# Editing a nanobody against PhnB

Target, the PhnB protein from Bacteroidota (possibly one domain of it): METVTPTFAPQLYIPNGVKDVDFYVNGLGAVELRRFSNDDGTIHVSELSIHGAVFHLHEETRNPASFSPLRHQGSTVTIGLFVDNVDACMARAVAAGAKITSPVQDYDYGYRQGDVTDPFGHIWMFESRI

Starting nanobody, numbered sequentially along its chain: QVQLVETGGGLVQAGGSLRLSCVASGGLSDFRFLGWFRQAPGKERDFVAGIITEVDKAYYQDSVKGRFTISRDNAKNTVYLQMNSLKPEDTAVYYCKAVDKNWEEGYPAKSVWGRGTLVTVSS

Folding the sequences together gives this model.
């Protein structure tokens, strides 16, 4: 009898018409595990992994709650990515097309952190313990 | 389209130094990222050092921090990588990359790569 250990995988909404996941591959070190495409070759949903941490990119739907941050003044979610080298991860993300939203700093609560906004408006925080 | 041309590669002994240059045909002010990647035989292209121009700050991969220094000269449209204390594992083709300031919403920013310059570090 198989059992399932609970895990979670965020689903990030992206605009309709997106054709590649290159930012996540080149900027965050993700590997695309699976893709389901629309007839015109645009992404319906993509499943990605960063060293085993799975997330999905899903195009916006007619559901009023399924929209990307690009349609709004921001996001209610910041995705924390714990990494060995925050500085290198920031540079790699910007090199792949992200924008800095918070420069890398050391904080009193014992973390080195920096934030970027990805091309679709999602916010990623790179972080490590000091 | 802006073109990037790398120079300064070559054969060098372990412990030695090299300075790579990357000249941009259109000027550096149009980019938000200027930096260097490298590709060792049989490996993926990997980040080395970069400047994020909006904050005018340099960033380094752990394996090169303290040994490599990235800099730029906007008047010469050139990005430099000073590589000191070179090790055999630094052997790779080094590529310059620039990422355009301009970005259409919902699309990755446009970028350009140089053709690469080979650095070989002998023991």
């Amino acid at each position: 009898m198989e059992t399932v250990t609970p895990t979670f995988a965020p689903q990030l909404y992206i605009p309709n018409g997106v054709k590649d996941v290159d930012f996540y591959v080149n900027g965050l070190g993700a590997v695309e595990l699976r893709r389901f495409s629309n007839d015109d070759g645009t992404i319906h949903v993509s499943e990605l992994s960063i060293h085993g941490a799975v997330f999905h990119l899903h195009e916006e739907t007619r559901n009023p709650a399924s929209f990307s941050p690009l349609r709004h003044q921001g996001s209610t979610v910041t995705i924390g990515l714990f990494v060995d080298n925050v500085d290198a991860c920031m540079a790699r993300a910007v090199a792949a097309g992200a924008k800095i939203t918070s420069p890398v700093q050391d904080y009193d609560y014992g973390y080195r952190q920096g934030d970027v906004t990805d091309p679709f408006g999602h916010i990623w925080m790179f972080e490590s313990r000091i | 389209q802006v073109q990037l041309v790398e120079t300064g590669g070559g054969l060098v002994q372990a412990g030695g130094s090299l300075r790579l240059s990357c000249v941009a045909s259109g000027g550096l002010s149009d980019f938000r990222f200027l930096g260097w990647f490298r590709q060792a035989p049989g490996k993926e292209r990997d980040f080395v050092a970069g400047i994020i121009t909006e904050v005018d700050k340099a960033y380094y991969q752990d394996s090169v921090k303290g040994r490599f220094t990235i800099s730029r000269d906007n008047a010469k449209n050139t990005v430099y990588l000073q590589m000191n204390s070179l090790k055999p594992e630094d052997t790779a083709v080094y590529y310059c990359k620039a990422v355009d300031k301009n970005w259409e919403e919902g699309y990755p920013a446009k970028s350009v790569w140089g053709r690469g310059t080979l650095v070989t570090v002998s023991s």

Nothing was measured at the bench; all structures and effects on binding were computed predictions.

1. Introducing K57L into the nanobody decreased its predicted affinity. Lys57 in CDR2 had only grazed target Val104, and leucine made no lasting contact there, so the contacts did not explain the drop. The starting sequence remained the working design.

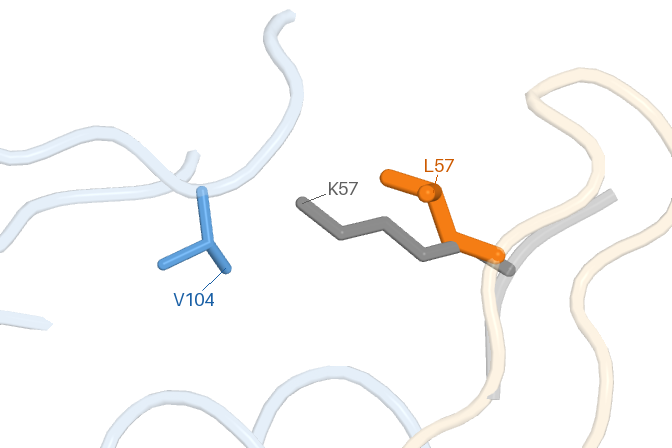
K57L beside target Val104, with the old side chain in gray, the new one in orange and the target in blue. These views use one predicted model apiece and draw its polar contacts as dashes; the text goes by what most predictions agree on, which may be fewer bonds.

2. The K57L and K97L variant was compared with the working design, and its predicted binding was far worse. Lys97 in CDR3 had hydrogen-bonded to the backbone of target Ala95, and the variant could not be placed reliably on the target. A leucine side chain cannot make that bond, which probably explained the further fall relative to K57L alone. Neither edit was kept.

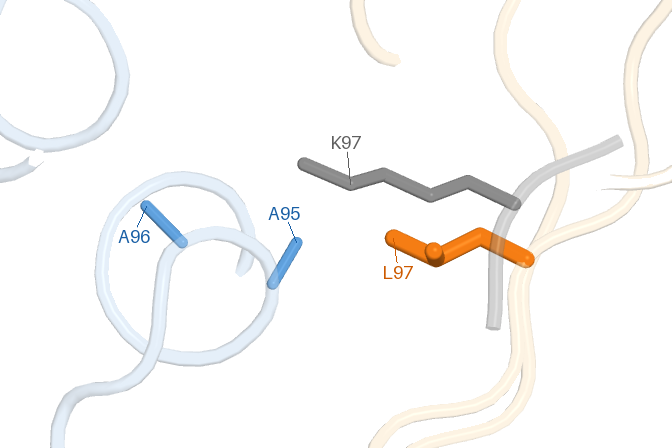
K97L beside target Ala95 and Ala96.

3. Scored the R32Y variant; the predicted effect was beneficial. Arg32 in CDR1 had hydrogen-bonded to the backbone of target Gly97 but lay against target Lys99, another positive charge. Tyr32 rested on target Val94 and Lys99 and bonded to the Ile100 backbone. Relief of the repulsion and the added nonpolar contact may both have helped. R32Y entered the working design.

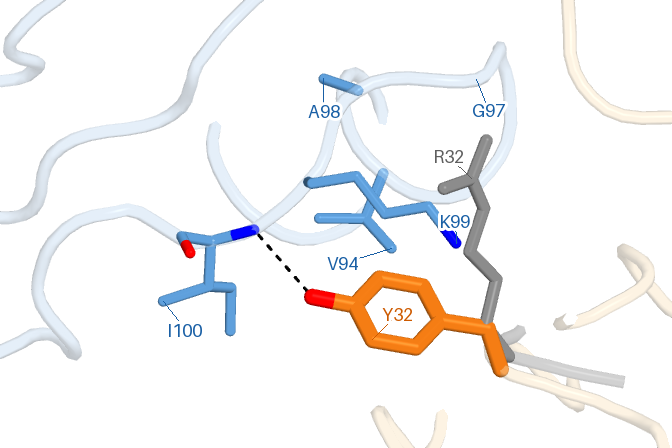
R32Y with target Val94, Gly97, Lys99 and Ile100.

4. When K57S and Y107V were introduced, predicted binding held about steady. Ser57 gave up the glancing contact with target Val104, and neither tyrosine nor valine at CDR3 position 107 engaged the target consistently. Little changed at the interface, and the pair was not adopted.

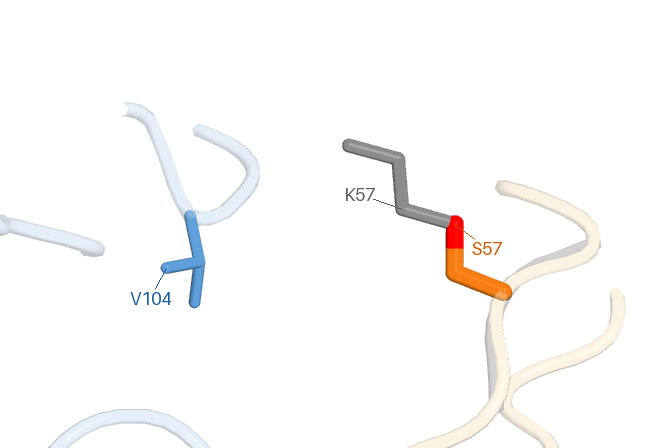
K57S beside target Val104.

5. Taken together, K57S, Y59N and Y107V appeared to favor binding in the model. Asn59 in CDR2 lay against target Asp87 and Ala91, as Tyr59 had. Elsewhere, binder Val55 gained contact with target Pro103, while binder Asp46 lost a salt bridge to target Arg92. Since the other two edits had been neutral as a pair, Y59N seemed responsible in this background, perhaps because a smaller side chain let CDR2 settle differently. All three edits were carried forward.

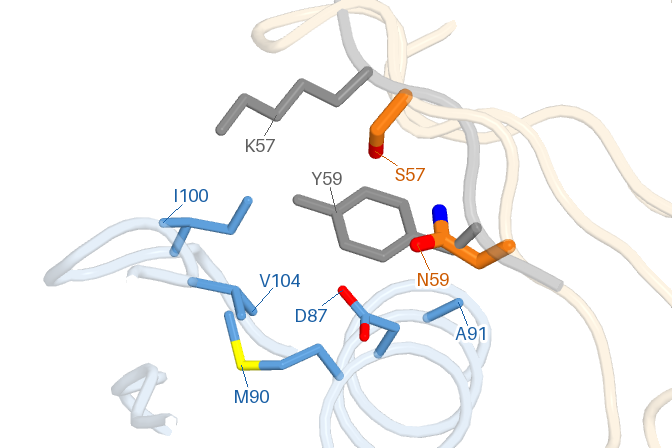
Y59N and K57S with target Asp87, Met90, Ala91, Ile100 and Val104.

6. Introducing K97L alone sharply decreased predicted affinity. The edit removed the amine that bonded to the backbone of target Ala95, and no dependable binding arrangement emerged. Ala95 lies near the end of a helix, where backbone carbonyls are often exposed, which suggested that this spot needed a hydrogen-bond donor. Lys97 was retained.

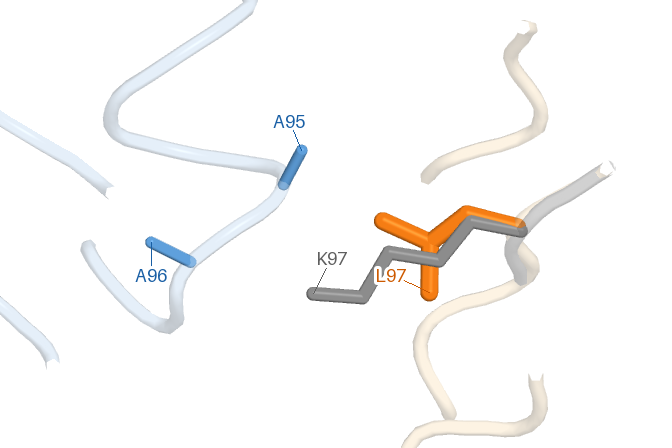
K97L laid onto the earlier design's pose, beside target Ala95 and Ala96.

7. The I52V variant was scored against the working design, and its modelled binding was much worse. Ile52 in CDR2 had touched target Ala91, Val94 and Ile100. Valine, one carbon smaller, no longer reached Ala91, and binder Val55 lost target Pro103. This nonpolar patch apparently needed the fuller side chain, and Ile52 stayed.

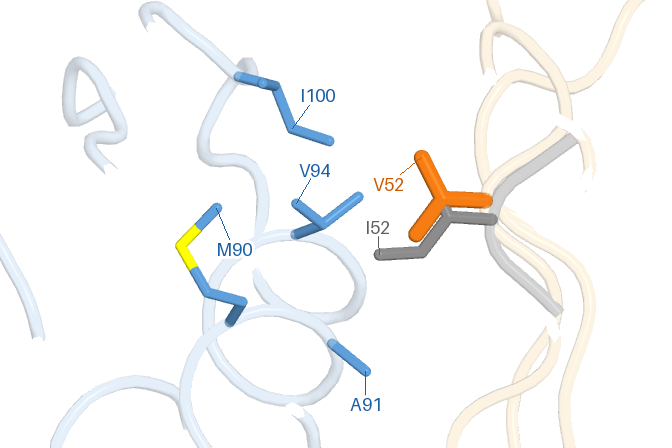
I52V among target Met90, Ala91, Val94 and Ile100.

8. Scored the V55F variant; the predicted effect was inconsequential. Phenylalanine at this CDR2 position met the same target residues as valine, Ile100 and Pro103. The ring seemed to fit without finding any new partner, and the working design kept Val55.

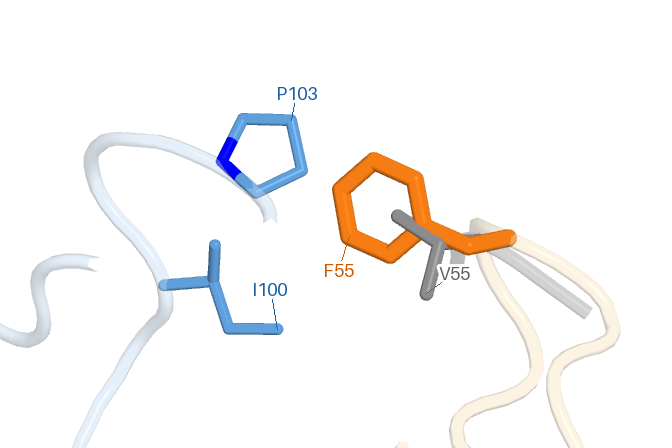
V55F beside target Ile100 and Pro103.

9. With D30N and Y32R introduced, the model predicted tighter binding. CDR1 position 30 had no stable target contact before or after. The restored Arg32 bonded to the backbones of target Gly97 and Ala98, replacing tyrosine's contacts with Val94, Lys99 and Ile100. In CDR3, Trp103 gained a bond to the target Gly97 backbone and contact with Thr117, and binder Glu105 reached target Leu70. Meanwhile, binder Phe33 and Ile52 lost target Val94, and binder Val55 lost target Ile100. Arginine had fared worse than tyrosine in variant 3, so its value may have depended on its surroundings; here it no longer crowded target Lys99. Neither edit could be credited alone, and both joined the working design.

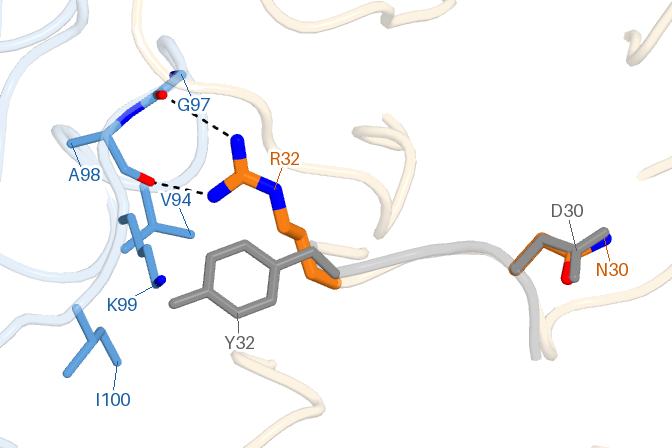
Y32R and D30N with target Val94, Gly97, Ala98, Lys99 and Ile100.

10. Taken as a pair, V99E and W103Q appeared to strongly disfavor binding in the model. In CDR3, Val99 had covered target Ala95, while Trp103 had lain on target Lys99 and Thr117 and bonded to the Gly97 backbone. The variant had no well-defined position on the target. A charge beside alanine or the loss of the broad indole ring could each have been costly. Both edits were dropped.

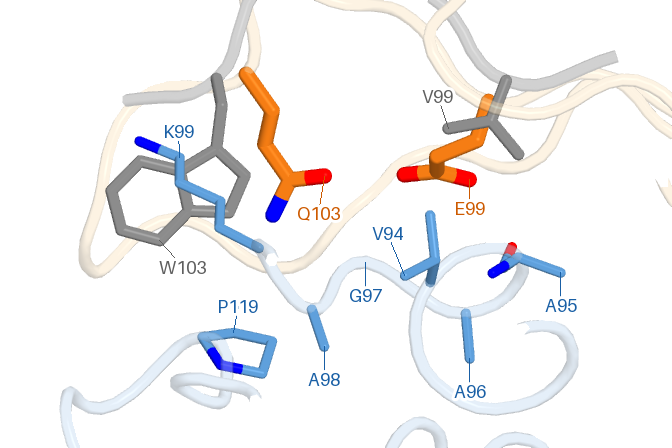
W103Q and V99E with target Ala95, Gly97, Lys99 and Pro119.

11. Introducing R32K, V99A and G106E greatly decreased predicted affinity, leaving the binding geometry uncertain. Binder Arg32 had bonded to the backbones of target Gly97 and Ala98, binder Val99 had touched target Ala95, and Gly106 in CDR3 had shared a main-chain hydrogen bond with target Pro119. Lysine offers fewer donors than arginine, alanine fills less space than valine, and glutamate restricts a backbone more than glycine. Any of these might have mattered, and none of the edits was kept.

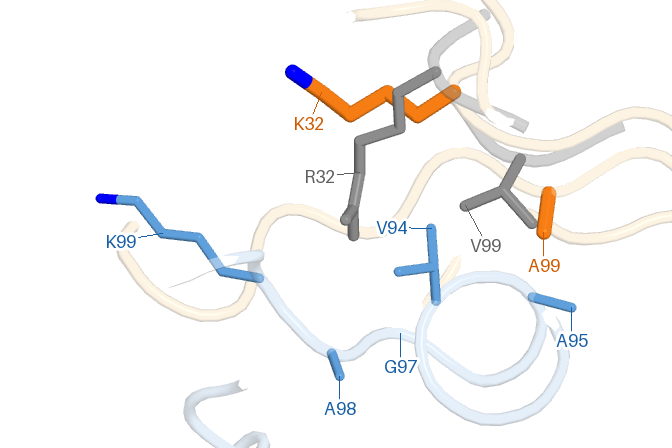
R32K and V99A with target Ala95, Gly97, Ala98 and Lys99.

12. The N59L, V99M and G106V variant was set against the working design, and its computed binding was far worse. No trustworthy complex was obtained, so the fate of the old contacts with target Asp87 and Ala91, Ala95, and Pro119, respectively, was unknown. Added bulk may have crowded these close approaches, though no single edit was isolated. The working design stood.

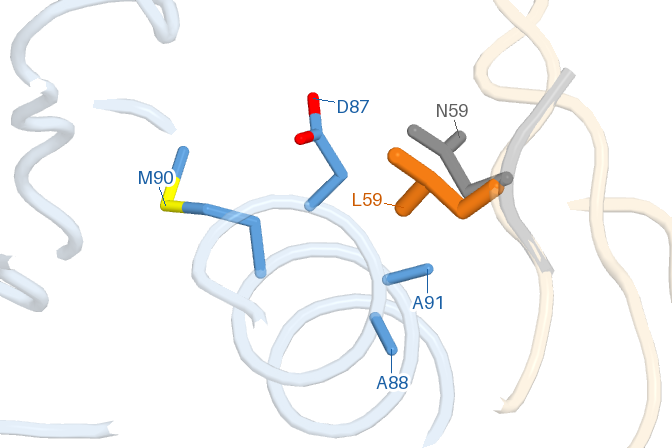
N59L laid onto the earlier design's pose, with target Asp87, Ala88, Met90 and Ala91.

13. Scored the V55I, W103Y and G106V variant; the predicted effect was severely detrimental. Ile55 added target Ile100 to its Pro103 contact, but Tyr103 retained none of tryptophan's contacts. Val106 touched target Leu70 in place of the main-chain bond to Pro119, and binder Arg32 lost its bond to target Ala98. Since a larger residue at position 55 had been tolerated earlier, the CDR3 edits were the likelier cause. All three were discarded.

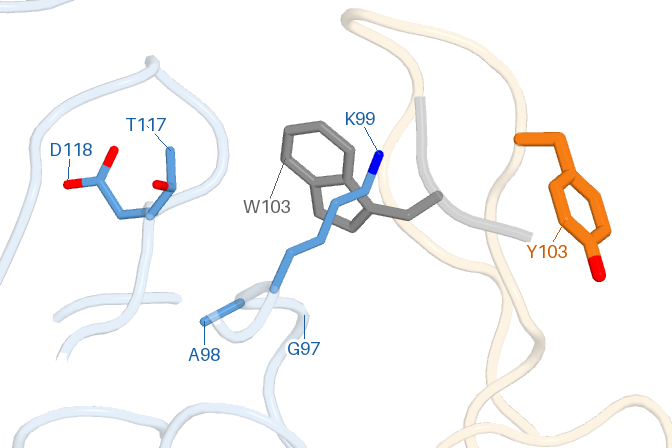
W103Y with target Gly97, Lys99, Thr117 and Asp118.

14. When E54V and N59Y were introduced, predicted binding became much looser. Glu54 in CDR2 had only brushed target Ile100, and binder Asn59 had sat against target Asp87 and Ala91. The variant's contacts could not be assigned with confidence. The result agreed with the earlier preference for asparagine over tyrosine, but E54V could also have contributed. Neither was adopted.

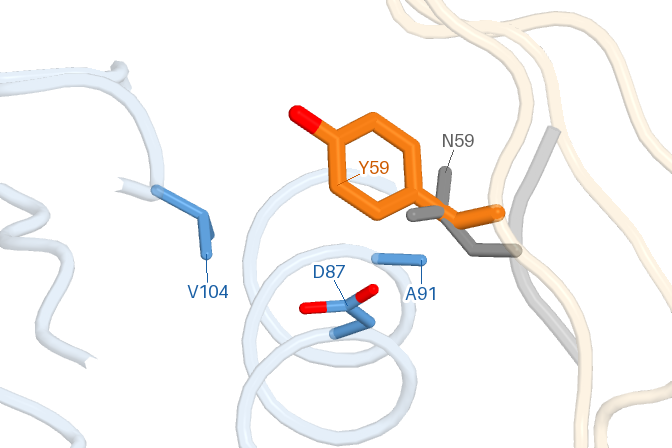
N59Y with target Asp87, Ala91 and Val104.

15. In combination, R32L, F33W and K97M appeared to heavily disfavor binding in the model, which found no convincing fit. Leu32 and Met97 lacked the side-chain donors that had bonded to the target backbone at Gly97, Ala98 and Ala95. Tryptophan may also have been too large where Phe33 in CDR1 had met target Ala91 and Ala95. The loss echoed K97L without isolating position 97, and the edits were set aside.

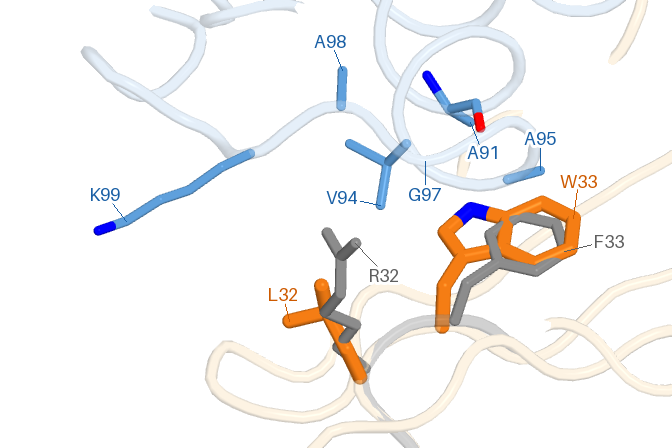
F33W and R32L laid onto the earlier design's pose, with target Ala91, Ala95, Gly97 and Ala98.

16. Introducing F33L, N59F and W103N steeply decreased predicted affinity, and no reliable complex resulted. The edits removed the rings that had covered target Ala91 and Ala95 (binder Phe33) and target Lys99 and Thr117 (binder Trp103), and put a ring where binder Asn59 had met target Asp87 and Ala91. Lost packing and new crowding were both plausible causes. The working design was unchanged.

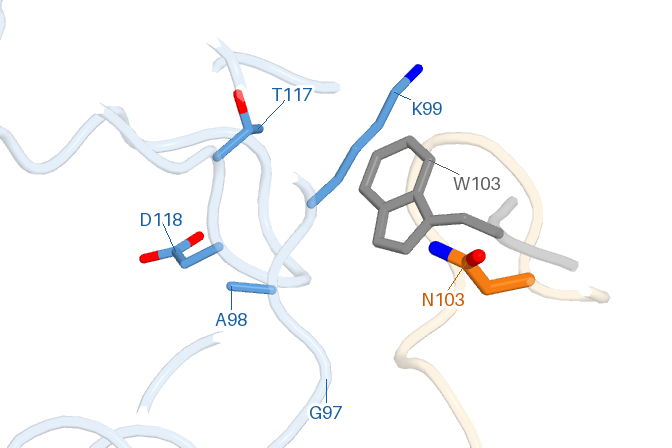
W103N laid onto the earlier design's pose, with target Gly97, Lys99, Thr117 and Asp118.

The best design overall was variant 9, which had a confidently modelled interface and far better predicted binding than the start. It carried D30N, K57S, Y59N and Y107V, with position 32 back at arginine.

Final sequence: QVQLVETGGGLVQAGGSLRLSCVASGGLSNFRFLGWFRQAPGKERDFVAGIITEVDSANYQDSVKGRFTISRDNAKNTVYLQMNSLKPEDTAVYYCKAVDKNWEEGVPAKSVWGRGTLVTVSS

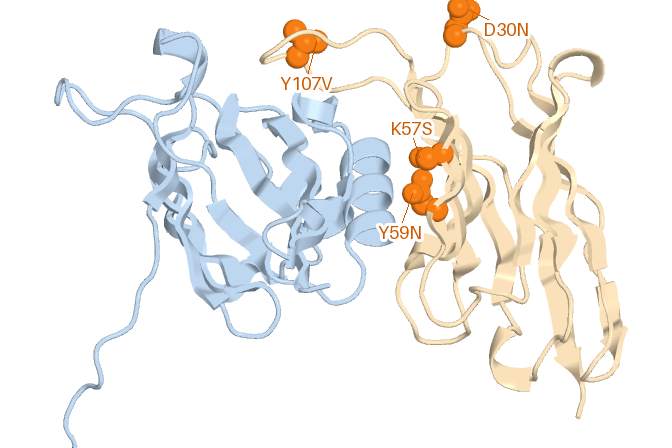
The final complex, with the target in pale blue, the binder in pale orange and side chains that differ from the start as orange spheres.

The predictions favored a binder that covered the target's alanine-rich helix face (Ala88, Ala91 and Ala95) with nonpolar side chains, here Phe33, Phe37, Phe47, Ile52 and Val99. Binder position 52 needed isoleucine's reach, position 55 accepted valine or phenylalanine, and position 59 did better with compact asparagine than with tyrosine. Around this patch, they favored hydrogen bonds to the target backbone: binder Lys97 to Ala95, Arg32 to Gly97 and Ala98, Trp103 to Gly97, and Gly106 to Pro119. The preference at position 32 appeared to depend on context. Binder Asp62 and the Tyr60 backbone also bonded to target Asn85, though neither was varied. The clearest things to avoid were replacing Lys97 with a nonpolar residue and shortening Ile52. Variants that altered Phe33, Val99, Trp103 or Gly106 also had much weaker predicted binding, although those positions were only ever changed alongside others.